# Swaps in an antibody Fv against a Vibrio Mor family protein

The target is a Mor transcription activator family protein from Vibrio.

Target sequence: MSKTKDGSAIFGVDNVSEKVANTLVSEEETKRWPEAVRQMYDLFKYELNSAGVDEKLALKLASAMCHHFGGMQVYLGRGKELQRLLRDLQIWNDFNGRNIHELIEKYDISYSGIYRIISRMRAREASKKASTQPSNAI

Starting Fv, numbered sequentially along each chain: VH: QVQLQESGPGLVAPSQSLSITCTVSGFSLTLYGVNWVRQPPGKGLEWLGMISRSGKTTYNSALKSRLSISKDNSKSQVFLKMNSLHTDDTARYYCAREEIEGADYWGQGTTVTVSS VL: DIVLTQSPASLSASVGETVTITCRASGNIRRFLAWYQQKQGKSPQLLVYYASNLADGVPSRFSGSGSGTQYSLKINSLQPDDFGSYYCQHGGSTTTFGGGTKLEIK

Folding the sequences together gives this model.
């Protein structure tokens, strides 16, 4: 455990410098962490690296999770609404105008389902552009 | 109001390159793809290629080696380039907005004549 | 490499008649077929997409049907404004147009 508020180095607090928070930590250094924190850190490293993002950010992400959620009992569901959004974003990213039959097969969705998803995502993107224009609404 | 307008050179010599600009308004090139289609005099429609909203291109396989499609989202312009022209490339050239599995808005087209 | 064969290549009909134009694909195109109308000297206009869906503003006297390799465009009660050329098109990794059907007034 980190030391108290009396001016000791503190894991997971807001005062961690960006340089320290962007440090790559060895597997041996993480062995003393609670297993949930280590698994979360390893998951963040894996996902950052897979995305081509500097995996050093994993320490900052793990610290933020511990700071904001540490000591809480939180039910983390399977995230069906998140999974639906992620699927819709991925369909939108894959869509090129000519590949609907590929999308139907890849995502196991009907033509009407794909059509509705693409229409919603297009409207969503158009709405985001409109909301960034200066002072027209209201 | 959705509009597409082609602008091209009119007359081009054989073996030279063709460049046509499609200027769009009333929609964003980040939301829709654009097709290129040509029509030789007295003949049918021939699809040339398409650029997707994300910038991916696909081409008519018979013409692929001679075609290049690109765009500038900020200028609302799509560009067609065709190399190594010959007289059979004489046609009216159209750009058309891609709506799911169909081209729903078309420009009026621009005529390109390949002749010495 | 899908080839679309339209038939007939040319068709004469009178105002008020019903006509059917066909489009045959060289392989299964899974209803990814569109129909276009092109009047003399004008740009093509989308009529039908996904074999049977009418584009916005298209009169209900137009209808598309078909599946697999066989597709049809039907025009009920021909109007004077319906004469011109009709093209089928399919989408895929590369797309093709049919050869066209010229619909002329008898």
């Amino acid at each position: 455990m980190s030391k108290t508020k009396d001016g000791s180095a503190i894991f997971g607090v807001d005062n961690v410098s960006e340089k320290v928070a962007n440090t790559l930590v060895s597997e041996e250094e993480t062995k003393r962490w609670p297993e949930a924190v280590r698994q979360m850190y390893d998951l963040f490293k894996y996902e950052l690296n897979s995305a081509g993002v500097d995996e050093k950010l994993a320490l900052k992400l793990a610290s933020a999770m511990c700071h904001h959620f540490g000591g809480m009992q939180v039910y983390l569901g399977r995230g069906k609404e998140l999974q639906r959004l992620l699927r819709d974003l991925q369909i939108w990213n894959d869509f090129n105008g000519r590949n609907i039959h590929e999308l139907i097969e890849k995502y196991d969705i009907s033509y009407s389902g794909i059509y509705r998803i693409i229409s919603r995502m297009r409207a969503r993107e158009a709405s985001k552009k409109a909301s960034t224009q200066p002072s027209n609404a209201i | 109001q959705v509009q597409l307008q082609e602008s091209g050179p009119g007359l081009v010599a054989p073996s030279q390159s063709l460049s046509i600009t499609c200027t769009v308004s009333g929609f964003s090139l980040t939301l829709y793809g654009v097709n290129w289609v040509r029509q030789p005099p007295g003949k049918g429609l021939e699809w040339l290629g398409m650029i997707s909203r994300s910038g991916k291109t696909t081409y008519n396989s018979a013409l692929k080696s001679r075609l290049s499609i690109s765009k500038d989202n900020s200028k609302s312009q799509v560009f067609l380039k065709m190399n190594s022209l010959h007289t059979d490339d004489t046609a009216r050239y159209y750009c058309a907005r891609e709506e799911i599995e169909g081209a729903d808005y078309w420009g009026q087209g621009t005529t390109v004549t390949v002749s010495s | 490499d899908i080839v679309l064969t339209q038939s007939p290549a040319s068709l004469s009909a009178s105002v008020g008649e019903t006509v059917t134009i066909t489009c045959r694909a060289s392989g299964n195109i899974r209803r990814f077929l569109a129909w276009y109308q092109q009047k003399q000297g004008k740009s093509p206009q989308l009529l039908v997409y996904y074999a049977s869906n009418l584009a916005d503003g298209v009169p209900s006297r137009f209808s598309g049907s078909g599946s697999g390799t066989q597709y049809s465009l039907k025009i009920n009660s021909l109007q004077p404004d319906d004469f011109g050329s009709y093209y089928c098109q399919h989408g895929g990794s590369t797309t093709t147009f049919g050869g066209g059907t010229k619909l002329e007034i008898k």

Structures and outcomes alike are computed: a prediction, not an assay, decides each verdict.

## Heavy S52Y, E98W; light R30K

The swaps are heavy S52Y and E98W with light R30K, and the predicted hold on the target is looser. In the starting design, which remains the reference, heavy S52 rests against target N96, while heavy E98 and light R30 form salt bridges with target R98 and E105, respectively. The mutant cannot be placed reliably. Losing the acid beside target R98 is one plausible cause.

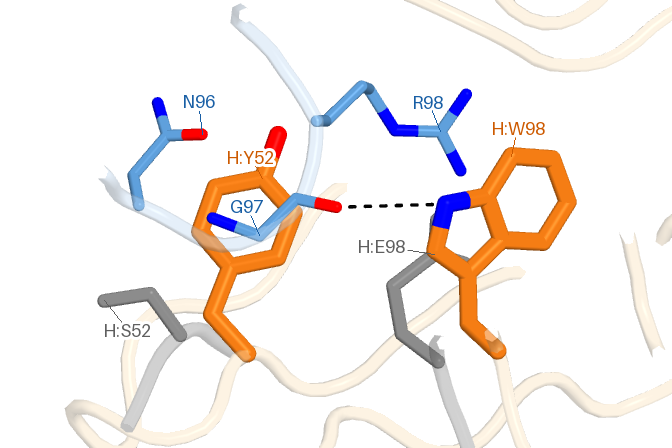
Heavy E98W and S52Y near target N96, G97 and R98, with old side chains gray, new ones orange and target residues blue. Throughout, dashed lines are the polar contacts of just the one model drawn; only those that persist from model to model count as bonds in the text.

## Heavy R53V, E99Q, I100V, E101W

Applied to the reference, heavy R53V, E99Q, I100V and E101W disfavor predicted binding. No dependable pose emerges, so any explanation is inferred. Glutamine cannot keep heavy E99's salt bridge to target R122, and valine lacks heavy R53's reach toward target W92. Heavy I100 and E101, which both touch target I100, change too.

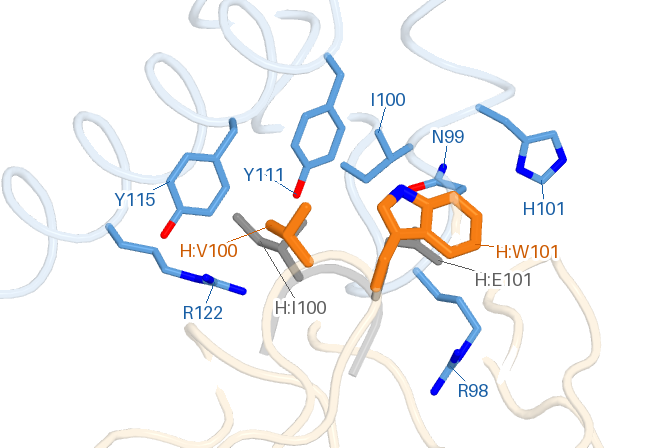
Heavy I100V and E101W near target I100, Y111 and Y115.

## Heavy R53H, I100M, E101Q; light R30Y

Given heavy R53H, I100M and E101Q with light R30Y, the expected binding is diminished. Tyrosine cannot reproduce light R30's salt bridge to target E105, and the heavy swaps alter residues facing target W92, I100, Y115 and I118. The mutant's placement is uncertain, and no single swap can be blamed.

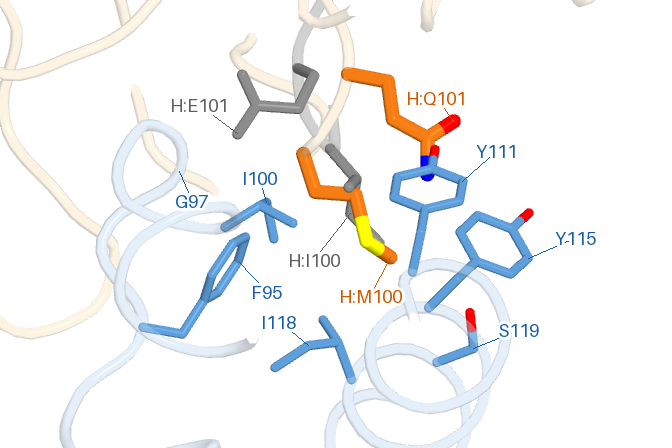
Heavy I100M and E101Q near target I100, Y115 and I118.

## Heavy S52Q, E98Q, E101I; light Y50M

Heavy S52Q, E98Q and E101I with light Y50M are expected to weaken binding. They neutralize the partner of target R98, remove the ring lying against target Y111, and put a nonpolar side chain where heavy E101 hydrogen-bonds to the target I100 backbone. Any of these could matter, but the new contacts are unresolved.

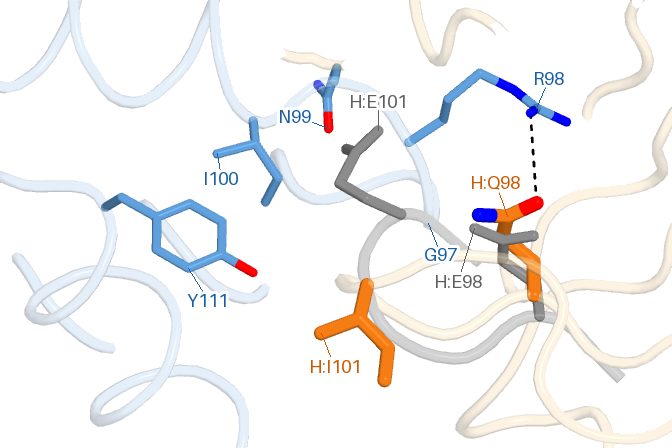
Heavy E98Q and E101I near target R98, N99 and I100.

## Heavy L31D, E98Q, E101R; light G92A

With heavy L31D, E98Q and E101R plus light G92A, the modelled hold is looser. The pose is again unreliable. In the reference, heavy L31 lies against target R122, E125 and A126, so aspartate may sacrifice packing while approaching another acid. Target R98 also loses its charged partner and may be repelled by the new arginine.

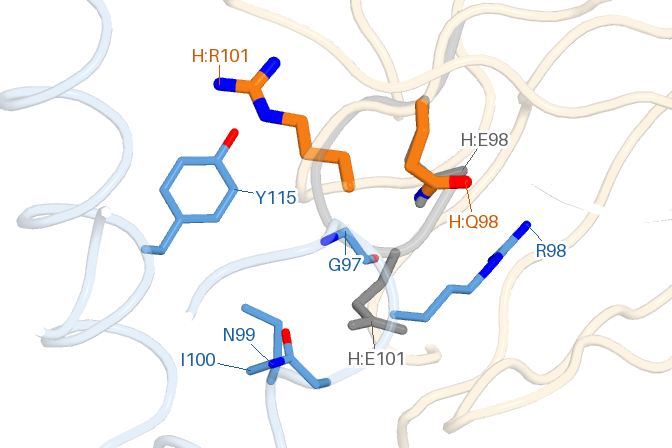
Heavy E98Q and E101R, overlaid on the reference pose, near target R98, N99 and I100.

## Heavy R53H

Applied alone, heavy R53H favors predicted binding. Histidine keeps arginine's packing against target W92 and the hydrogen bond to its backbone, and adds contact with target F95. A compact ring appears to suit this aromatic patch.

Elsewhere, heavy K56 and light G92 gain hydrogen bonds to the target backbone at N93 and R98, while heavy N35 loses its bond to target R98 and light R30 its salt bridge. This mutant becomes the reference.

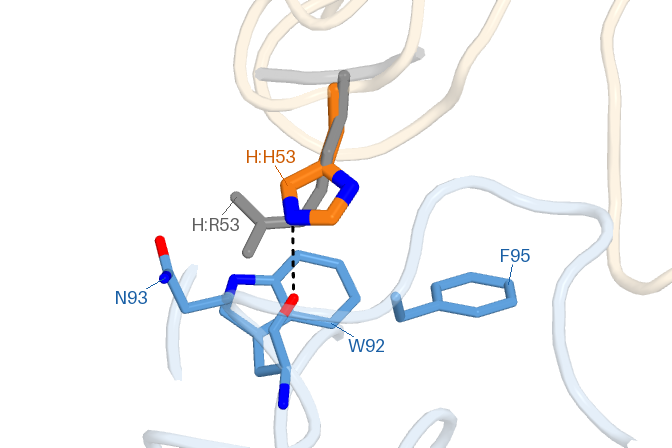
Heavy R53H near target W92, N93 and F95.

## Heavy H53F; light F32N, S93E

Given heavy H53F with light F32N and S93E, the expected binding is greatly diminished. There is no trustworthy pose to inspect. Phenylalanine lacks histidine's hydrogen-bonding nitrogens, and asparagine probably cannot cover target I100, H101 and Y111 as light F32 does. Light S93, bonded to target N96 and R98, changes as well, so the causes stay entangled.

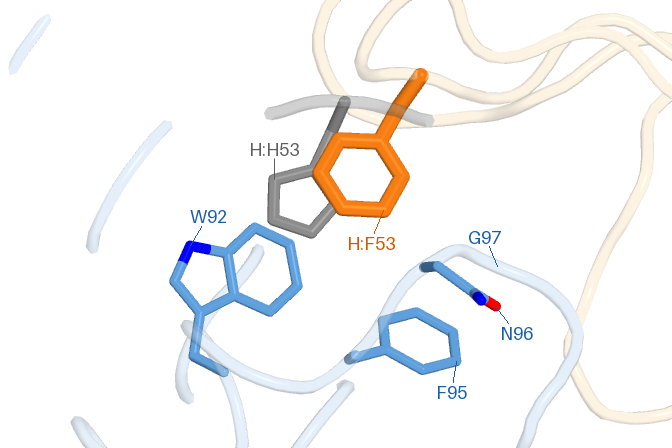
Heavy H53F near target W92, F95 and N96.

## Heavy E99D; light S93E

Heavy E99D with light S93E is expected to improve binding. The shorter heavy D99 keeps the salt bridge to target R122, though not the backbone hydrogen bond. Light E93 retains serine's bonds and adds packing against target N96 and N99, which may outweigh its closeness to the like-charged target E102. Heavy H53 and K56 lose their bonds to the target backbone.

Both swaps carry forward, suggesting that the previous mutant suffers mainly from heavy H53F, light F32N or both.

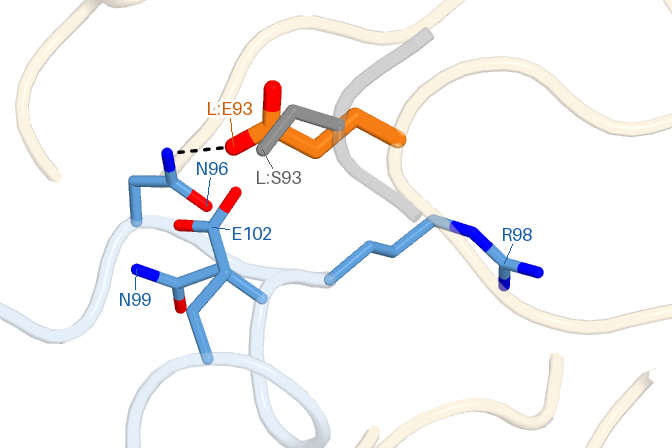
Light S93E near target N96, R98, N99 and E102.

## Heavy L31Y, E101Y

The swaps are heavy L31Y and E101Y, and the computed hold is far looser. In the reference, leucine fits against the target helix at R122, E125 and A126, while glutamate touches target R98 and bonds to the target I100 backbone. Bulky rings may crowd either site, although the mutant's pose is too uncertain to tell.

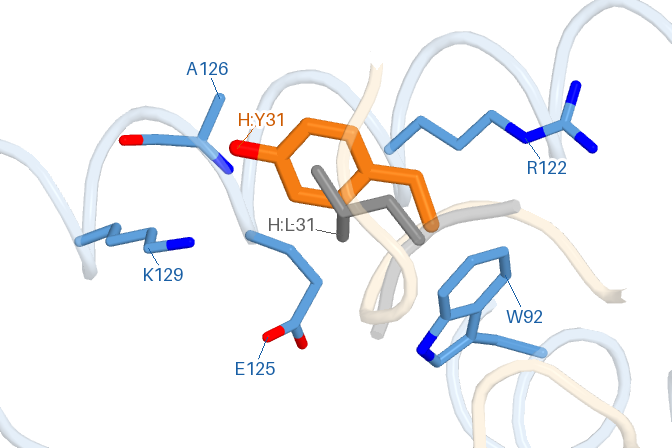
Heavy L31Y near target R122, E125 and A126.

## Heavy E101Q

Applied to the reference, heavy E101Q strongly disfavors predicted binding. Glutamine gives up glutamate's contacts with target R98 and I100, including the backbone hydrogen bond, and instead touches and bonds to target Y115. Light E93 also loses its backbone bond to target R98. The inferred cost is a weaker grip on this stretch of target backbone.

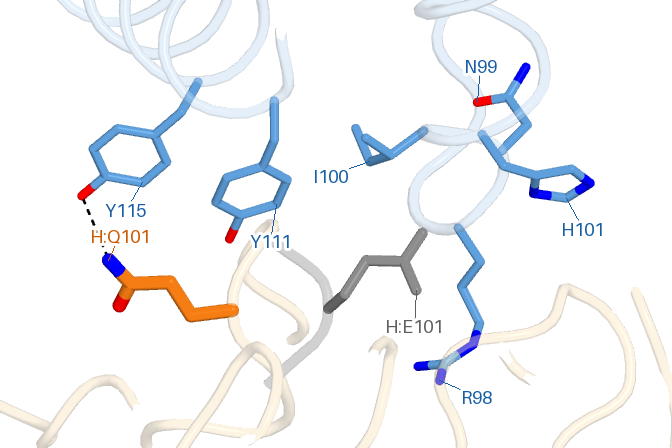
Heavy E101Q near target R98, I100 and Y115.

## Heavy S54K, K56Y, E101Q, G102D

Given heavy S54K, K56Y, E101Q and G102D, the expected binding is improved. Heavy K54 reaches the target N93 backbone, where serine has no steady contact, and heavy Y56 lies against target R98 in place of lysine's contact with target N96. Heavy N35 regains its bond to target R98.

Here heavy Q101 keeps glutamate's contacts, so its effect seems to depend on its surroundings. Heavy D102 makes no lasting target contact but might restore the loop's charge or shape. All four enter the reference, with no one swap isolated as the cause.

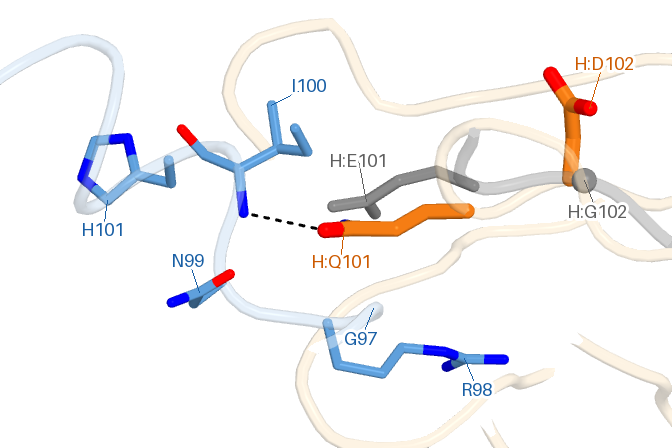
Heavy E101Q and G102D near target R98, N99 and I100.

## Heavy T57K, E98D, I100M

Heavy T57K, E98D and I100M are expected to improve binding. Heavy D98 preserves the salt bridge to target R98. Heavy M100 still touches target I100 and Y115 but trades target I118 for Y111, perhaps because a flexible chain settles well among the rings. Heavy position 57 has no steady contact before or after, and light T94 loses a bond to target R98. These contacts do not clearly explain the gain. All three swaps carry forward.

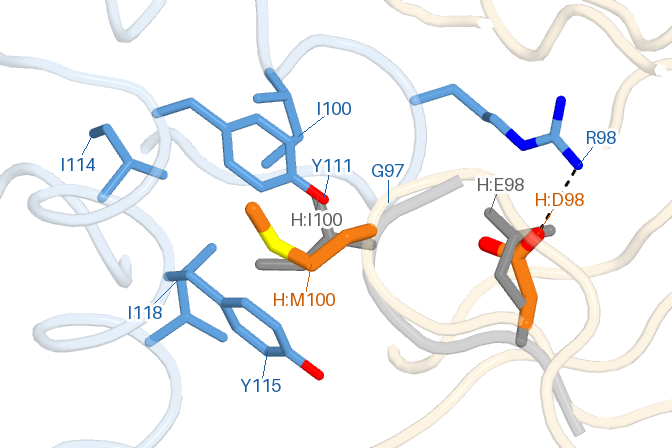
Heavy I100M and E98D near target R98, I100, Y111 and Y115.

## Light G92E

With light G92E, the predicted hold is about the same. Glycine and glutamate both bond to target R98 through their backbone, and the added acid finds no partner, which may explain the indifference. The reference keeps glycine.

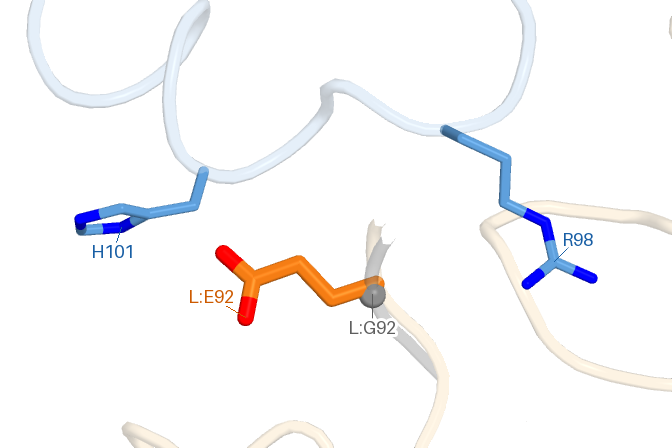
Light G92E near target R98 and H101.

## Heavy D98Q, D99K

Applied to the reference, heavy D98Q and D99K disfavor predicted binding. Heavy Q98 hydrogen-bonds to target G97 and R98, while heavy K99 keeps the contacts with target Y115 and bonds to target R122 through its backbone. Both salt bridges are gone, however. Hydrogen bonds and extra packing elsewhere apparently cannot make up for neutralizing one acid and reversing the other's charge.

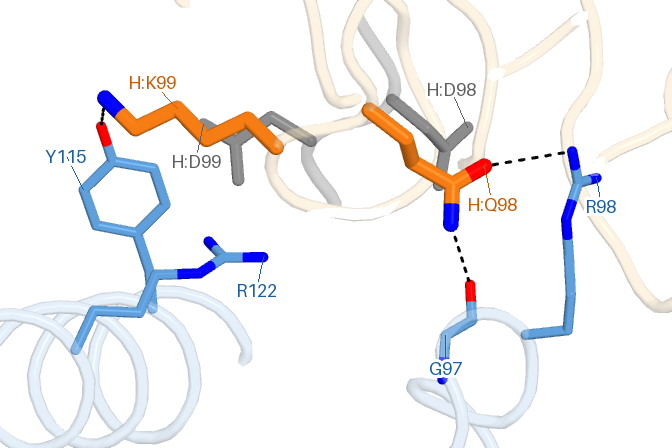
Heavy D99K and D98Q near target G97, R98, Y115 and R122.

## Heavy Y32D; light E93I

Given heavy Y32D and light E93I, the expected binding is diminished. Heavy D32 keeps tyrosine's contact with target R122 and adds a salt bridge, while light position 93 only grazes target R98 either way. Heavy D99 loses its packing against target Y115, though other packing appears. The contacts leave the result unexplained; possibly a second acid offers an already paired arginine less than a ring does. Neither swap is kept.

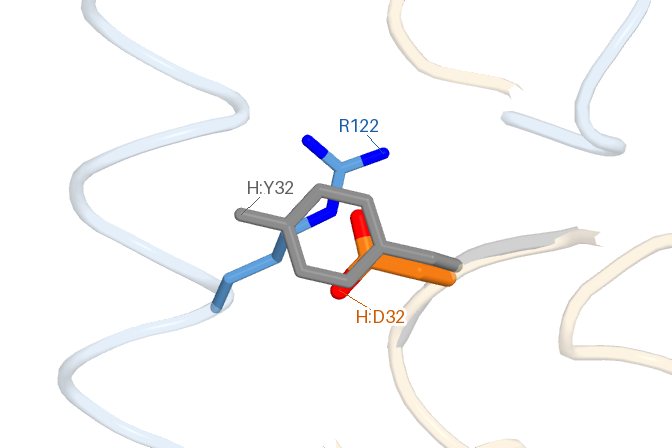
Heavy Y32D beside target R122.

## The resulting design

The best design carries heavy R53H, S54K, K56Y, T57K, E98D, E99D, I100M, E101Q and G102D with light S93E. Its interface is confidently modelled, and its predicted binding is far better than the starting design's.

Final Fv: VH: QVQLQESGPGLVAPSQSLSITCTVSGFSLTLYGVNWVRQPPGKGLEWLGMISHKGYKTYNSALKSRLSISKDNSKSQVFLKMNSLHTDDTARYYCARDDMQDADYWGQGTTVTVSS VL: DIVLTQSPASLSASVGETVTITCRASGNIRRFLAWYQQKQGKSPQLLVYYASNLADGVPSRFSGSGSGTQYSLKINSLQPDDFGSYYCQHGGETTTFGGGTKLEIK

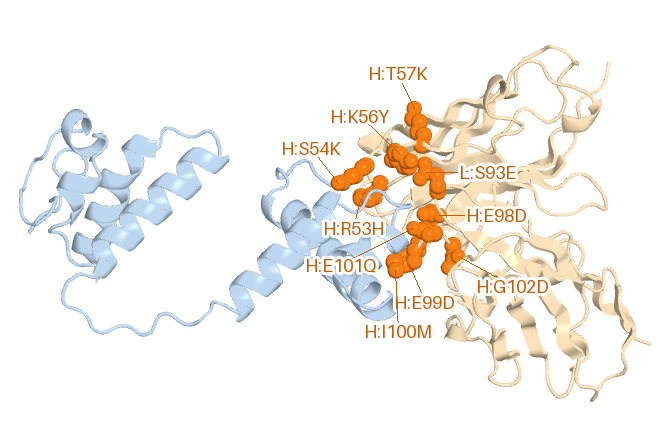
The whole final complex, with the target pale blue, the binder pale orange and side chains that differ from the start as orange spheres.

## What this target wants

The predictions favor an acid for each of two target arginines: heavy D98 for R98 and heavy D99 for R122. Heavy N35 and M50 with light G92 and T95 surround the first, and heavy L31 and Y32 flank the second.

They also favor nonpolar and aromatic cover for target I100, Y111 and Y115, supplied by heavy M100 and light F32, Y49 and Y50. Beside target W92 and F95 they prefer a small polar ring, heavy H53, the only gain traced to a single swap. Polar groups at heavy S52, K54 and Q101 bond to the target backbone at N96, N93 and N99 to I100, respectively.

The predictions argue against removing the two acids and, less certainly because the swaps come in groups, against bulky residues at heavy 101 or replacing heavy L31, heavy Y32 or light F32. They also warn against moving a swap out of its context: heavy E101Q is costly alone, and belongs to an improved design only where its bond to the target I100 backbone survives.